The target, a transaldolase family protein from Bacilli (possibly one domain of it): MEFMLDTANLEAIRRYAENLPLAGVTSNPSIIKKEGKIDFFNHMKEIRAILAPTASLHVQVVATDYAGMMRDAEAILKQIDEHVFIKVPVTELGLRVIKRIARPKH

The starting design, a 75-residue minibinder: MAEVDISASPGSVFVAIRVPEREARRLARRYIRLVRRALGRDDDVSVEIEPIERDGEPWAEVFIRLTDPAARRRR

Predicted complex (target, then binder):
Amino acid sequence: MEFMLDTANLEAIRRYAENLPLAGVTSNPSIIKKEGKIDFFNHMKEIRAILAPTASLHVQVVATDYAGMMRDAEAILKQIDEHVFIKVPVTELGLRVIKRIARPKH
Amino acid sequence: MAEVDISASPGSVFVAIRVPEREARRLARRYIRLVRRALGRDDDVSVEIEPIERDGEPWAEVFIRLTDPAARRRR
Repeated sequence: MEFMLDTANLEAIRRYAENLPLAGVTSNPSIIKKEGKIDFFNHMKEIRAILAPTASLHVQVVATDYAGMMRDAEAILKQIDEHVFIKVPVTELGLRVIKRIARPKH
Repeated sequence: MAEVDISASPGSVFVAIRVPEREARRLARRYIRLVRRALGRDDDVSVEIEPIERDGEPWAEVFIRLTDPAARRRR
């Protein structure tokens, strides 16, 4: 049975990764504020280092317009790594972002 | 009532659905179709359906992974 975690707490993620088959971890900027004043991107890299190669890191965009969501996505992929999954709202605009991200560099 | 998350990485799309068990296969097919139409390609698809329980009712958690085979060649 695979699990998705919605947390940014490193100790919790380590415990779950050691004991359960994680599908991935989901995090967004609001969760990071709960964990203190941490450089968001460095924190995400720490989470990435804990996860098994088959687990994925999902980071939610904050902006609500297409251009803003694309800027969020590009920053996440550049500052964390190109394998991060960009989580979007299930809306027409979010699906446009999905289309663009999933098909870069044809 | 169904909970749906969609995320993407270069060459890949991930969909997570939590739904009453009786709807799991129907919604899985619906979101696979939706994503394939949006991408305009026939990706490799992996579907995992895990039975769960919510408020004493049979539910399912569906994980869908769509991967562009061409994206792997670029690495």

The binder's first strand pairs with the target's strand at I86 and V88. On one side lie target H58, F85 and K87, with M1 to M4 nearby. On the other is a helix bearing L95, I98 and A102, followed by R103.

All structures and outcomes here come from computer predictions, not measurements. Each variant is compared with the parent, the best design so far, and every swap is in the binder.

If we swap in S9G, P10N and R65S, does the binder hold on any differently?

Result: Yes, its predicted hold is far weaker. S9, in the first strand, hydrogen-bonds to the target backbone at E82, H83 and V84, and glycine loses those bonds. R65S removes a fourth-strand salt bridge to target E2. N10's new loop contact with target H83 apparently cannot compensate.

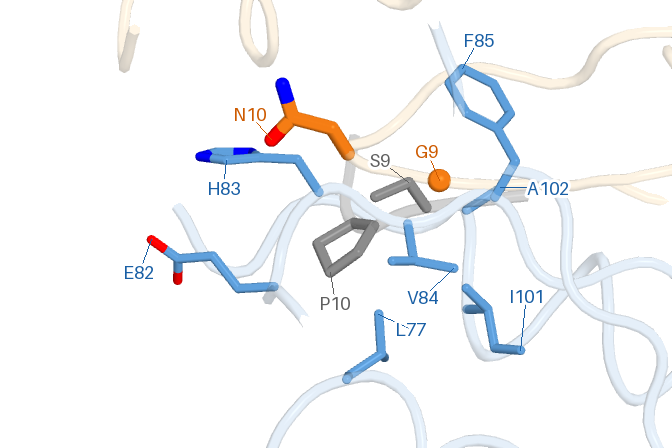
S9G and P10N near target E82 to F85, with old side chains gray, new ones orange and target residues blue. Dashes in these pictures mark polar contacts in a single prediction; some don't hold up in repeat predictions, and the text doesn't count them.

Do G40A and E50N improve or worsen binding?

Result: They improve predicted binding, and this variant becomes the parent. A40, in a loop, just brushes target R103, while third-strand N50 keeps its predecessor's contact with target M1. Removing a negative charge near target E2 may help, but the swaps' effects cannot be separated.

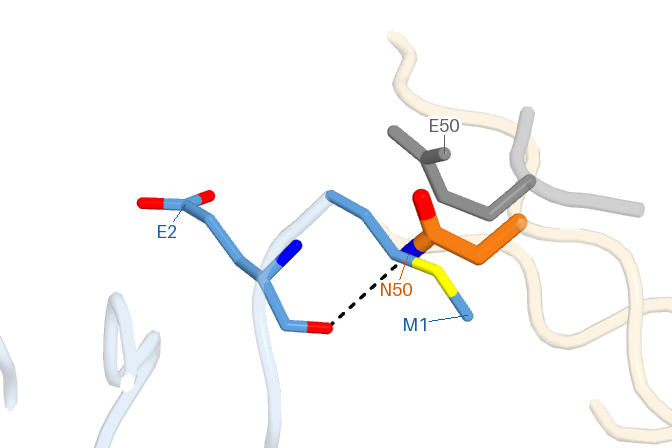
E50N beside target M1 and E2.

Quick check on D5I, F63V and R74T: gain, loss or wash?

Result: A predicted loss. First-strand I5 still touches target K87 but cannot form a salt bridge. In the fourth strand, valine loses the F63 ring's contacts with target E2, M4 and A23. R74 was only grazing the target, so the other swaps are likelier culprits.

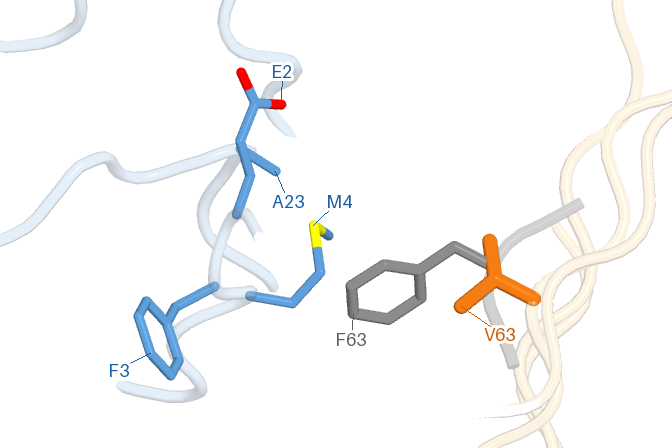
F63V facing target E2, F3, M4 and A23.

Consider F63I, R65P and R75Q. Do they raise, lower or preserve binding?

Result: They lower predicted binding sharply, leaving no reliable placement on the target. The parent uses F63 against target M4, R65 against target E2 and the terminal R75 against target H83. Proline also lacks a backbone NH and may disrupt the fourth strand.

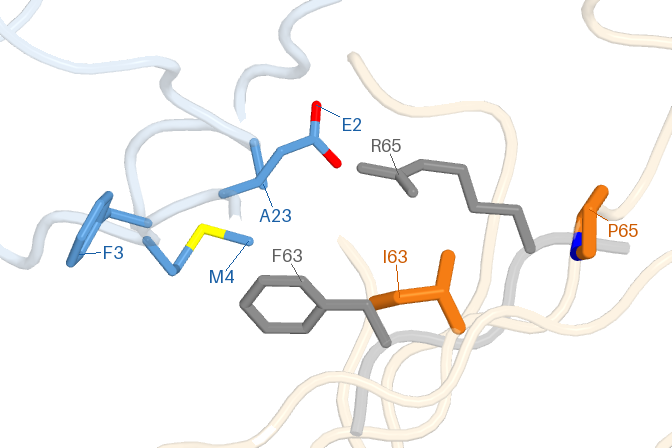
F63I and R65P laid onto the parent's pose, near target E2 to M4 and A23.

How do S9Y and E48Y change affinity?

Result: They lower predicted affinity. Y9 rests against target H83, V84 and F85 but loses serine's hydrogen bonds, suggesting that this loop prefers a small hydroxyl to a bulky ring. Third-strand Y48 trades a hydrogen bond to target E2's backbone for one to M1's.

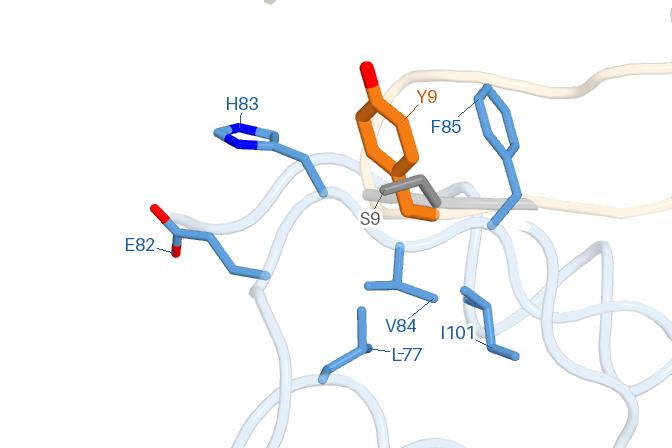
S9Y beside target E82 to F85.

Does the binder hold on differently with D5E and R75Q?

Result: Not really; the predicted hold is about the same. Glutamate keeps the salt bridge to target K87. Q75 lets go of target H83, so that contact looks dispensable.

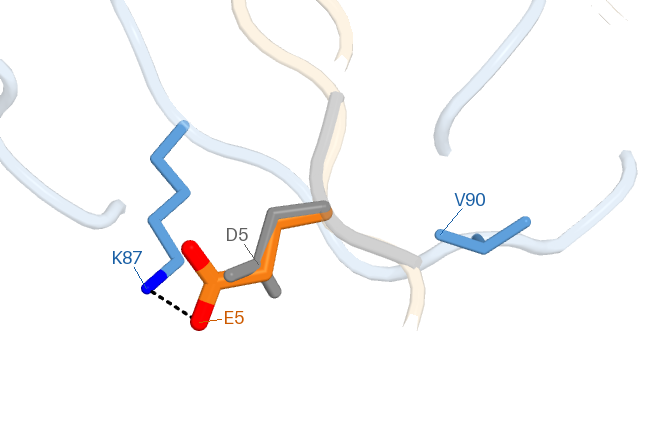
D5E near target K87 and V90.

Can you tell whether A38V, E48V and A70E improve or worsen binding?

Result: They are predicted to improve it, and all three enter the parent. In the first helix, V38 sits against target K99, which alanine hardly reached. V48 gives up a backbone hydrogen bond to target E2 but packs against it without the clash of negative charges. Either could help, while E70 makes no lasting target contact.

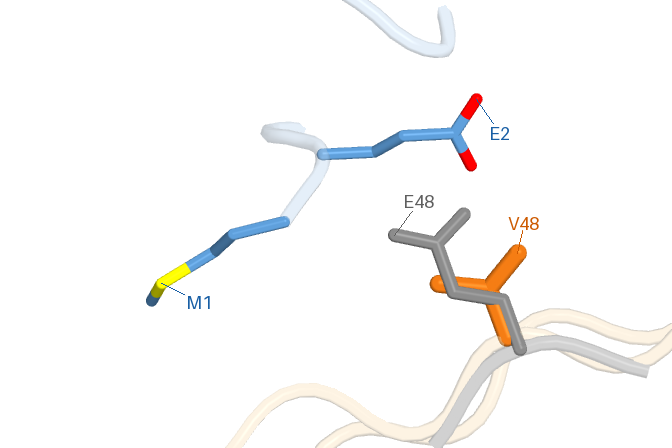
E48V beside target M1 and E2.

Are P10D, R41S and R65N a gain, a loss or a wash?

Result: A computed loss. D10 keeps target P104 but loses the greasy L77, and neighboring S9 sheds hydrogen bonds. Loop residue S41 bonds to target R103 instead of A102's backbone. N65 drops the salt bridge to target E2, and a new one between binder D43 and target R103 does not rescue the variant.

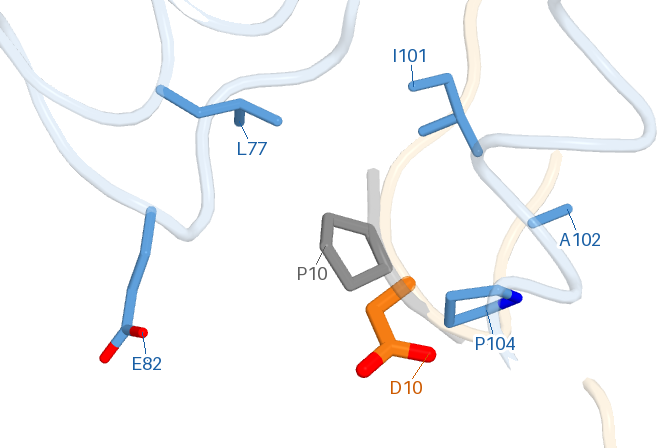
P10D near target L77 and P104.

Take D5E with A16R. Is binding raised, lowered or preserved?

Result: Preserved, in the prediction. E5 still pairs with target K87. From the second strand, R16 reaches target M4 and forms a salt bridge with target D6, where alanine had no stable contact. Losses elsewhere, including binder L39 against target A102, may offset this.

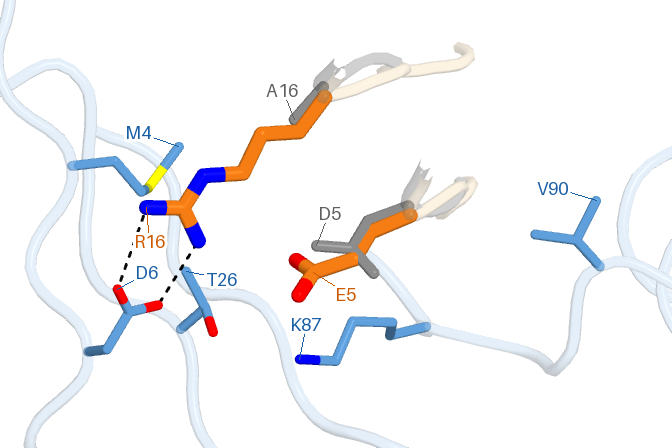
D5E and A16R near target M4, D6 and K87.

What do D5E, A16R and R30A do to affinity?

Result: They leave predicted affinity about level. E5 and R16 make the same salt bridges, though E5 now sits near the like-charged target D6. First-helix position 30 has no regular target contact as arginine or alanine, which fits its lack of effect.

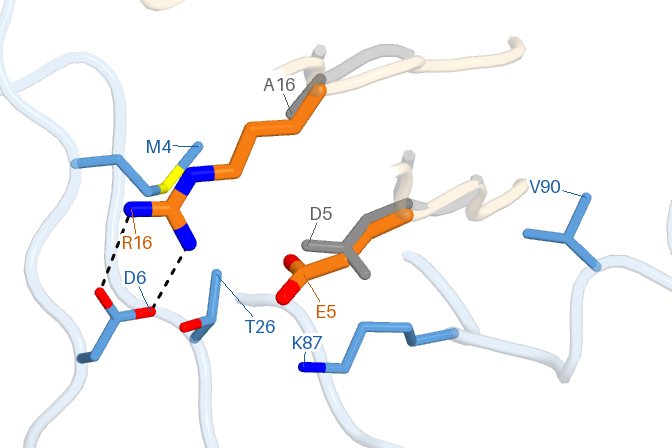
D5E and A16R with target M4, D6, T26 and K87.

If we swap in D5E and D42K, does the hold change?

Result: Not appreciably, in the model. E5 again pairs with target K87. Loop position 42 stays clear of the target with either charge, though binder L39 loses its hydrogen bond to target R103.

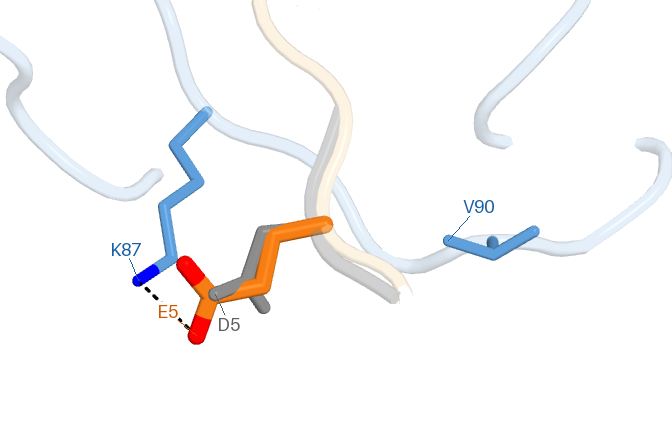
D5E with target K87 and V90.

Do R33P and A40G help or hurt binding?

Result: They hurt predicted binding. The swapped residues' own contacts don't explain it: position 33 stays off the target, and 40 still only grazes target R103. Proline may distort the first helix, or glycine loosen the following loop. Binder V38 loses target K99, and V13 loses target I98.

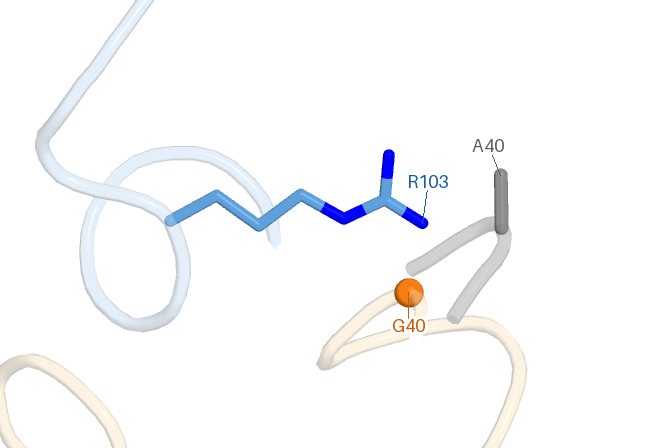
A40G beside target R103.

Quick check on S7D, A8L and F63Y: gain, loss or wash?

Result: A large predicted loss, despite added first-strand contacts. D7 keeps serine's hydrogen bond to target H58, and L8 extends to target V88 and V97. Y63 hydrogen-bonds to target M4's backbone but loses E2, F3 and A23. Burying a charge, crowding the target helix or shifting the ring could each contribute.

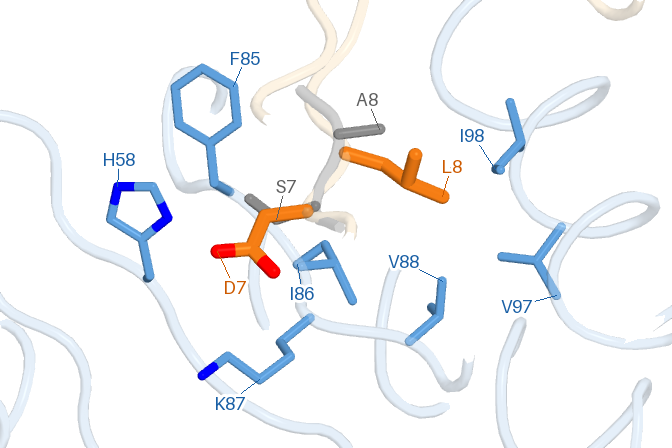
S7D and A8L among target H58, F85 to V88, V97 and I98.

Consider G11E and R41K. Do they raise, lower or preserve binding?

Result: They lower modelled binding. G11 and R41 both hydrogen-bond to the backbone of target A102, and neither replacement does. Glycine may permit a turn that glutamate resists, which would also fit binder S9 losing bonds to target E82 and H83.

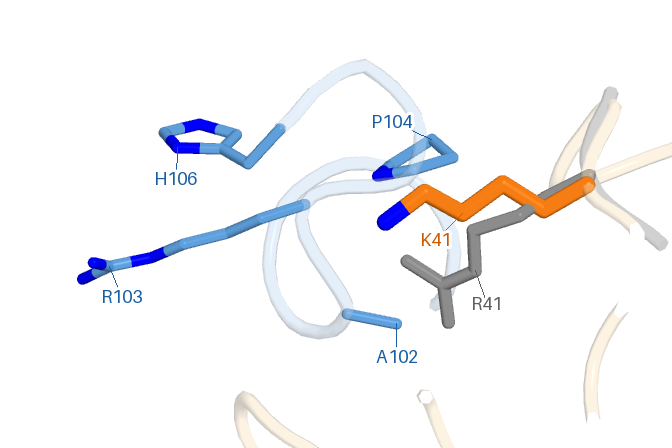
R41K near target A102, R103 and P104.

How do I6E, G11M and V38Q change affinity?

Result: Predicted affinity falls steeply, and the model finds no convincing bound arrangement. In the parent, first-strand I6 pairs with target V88 and lies against I98, a greasy spot ill suited to glutamate. The other swaps replace the turn's glycine and the valine against target K99, so the blame may be shared.

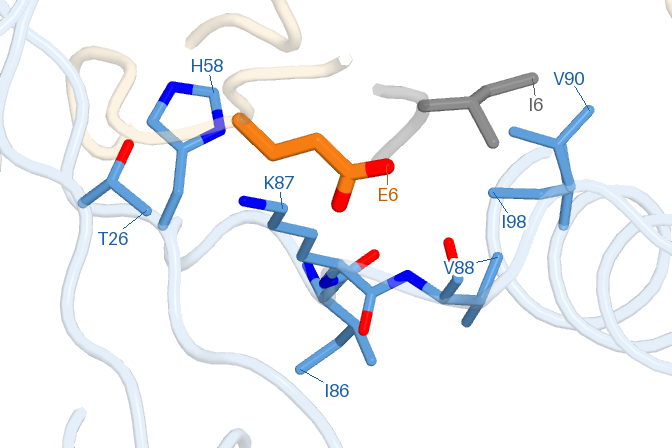
I6E laid onto the parent's pose, near target V88, V90 and I98.

With F14A, V48L and F63Y, does the binder hold on any differently?

Result: Yes, the computed hold is much weaker. Second-strand F14 covers target M4, H58 and F85, whereas alanine reaches only F85. Y63 retains only target M4, and binder R65 loses its salt bridge. L48 still touches target E2, which points toward the two ring changes.

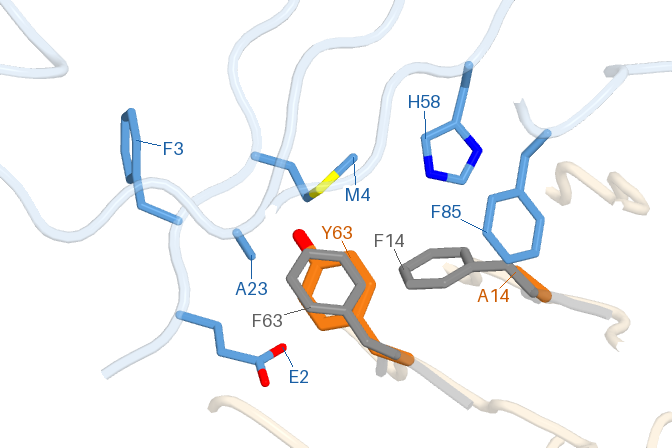
F14A and F63Y around target M4, H58 and F85.

Do S9D and R65K improve or worsen binding?

Result: They greatly worsen predicted binding. D9 stays against target F85 but loses serine's bonds to the backbone from E82 to V84, perhaps because a charged aspartate cannot donate hydrogen bonds. K65 loses the salt bridge to target E2 despite keeping its charge.

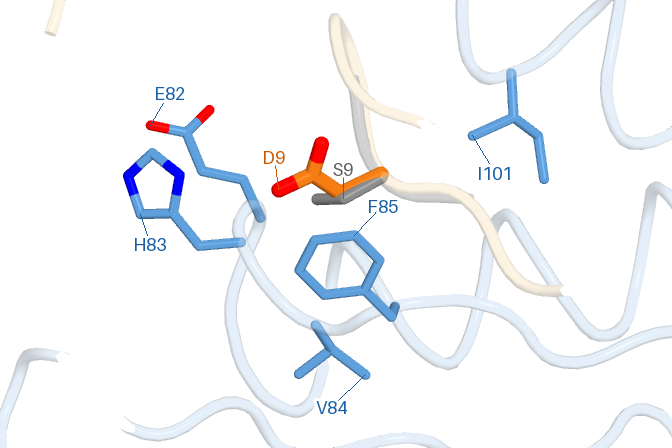
S9D beside target E82 to F85.

The best design carries A38V, G40A, E48V, E50N and A70E, and is predicted to bind far better than the start: MAEVDISASPGSVFVAIRVPEREARRLARRYIRLVRRVLARDDDVSVVINPIERDGEPWAEVFIRLTDPEARRRR

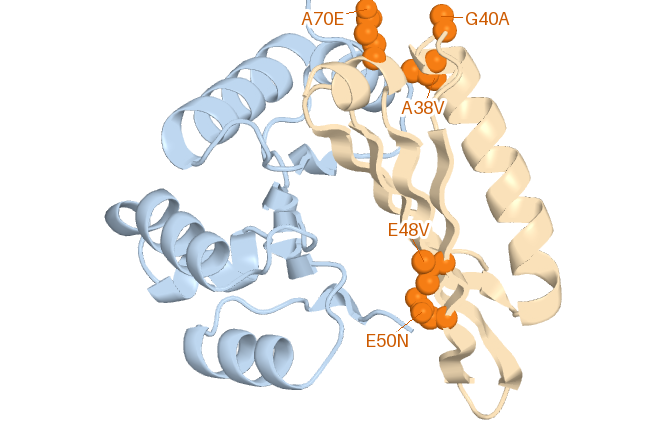
The final complex, target pale blue and binder pale orange, with side chains that differ from the start as orange spheres.

So what does this target want? The swaps came in groups, so single-position lessons are inferences. The predictions favor a first strand paired with target I86 and V88, with an acid at binder position 5 for target K87, hydrophobic I6 and small A8 against target I98, and S7 for target H58. Binder S9 supplies a compact hydroxyl for the target's E82 to V84 backbone, followed by P10 and G11 in the turn.

They also favor the binder's F14 and F63 rings over target M4 and its surroundings. Near target E2, the preferred arrangement is binder R65 with uncharged V48 and N50. Along the target helix and the loop after it, binder V38 meets K99, while L39 and R41 hold A102.

The predictions argue against charges at binder positions 6 to 11, smaller or more polar replacements for the two rings, and prolines within the helix or strands. Binder positions 30, 42 and 75 appear tolerant, and extra contacts alone do not ensure a better predicted binder.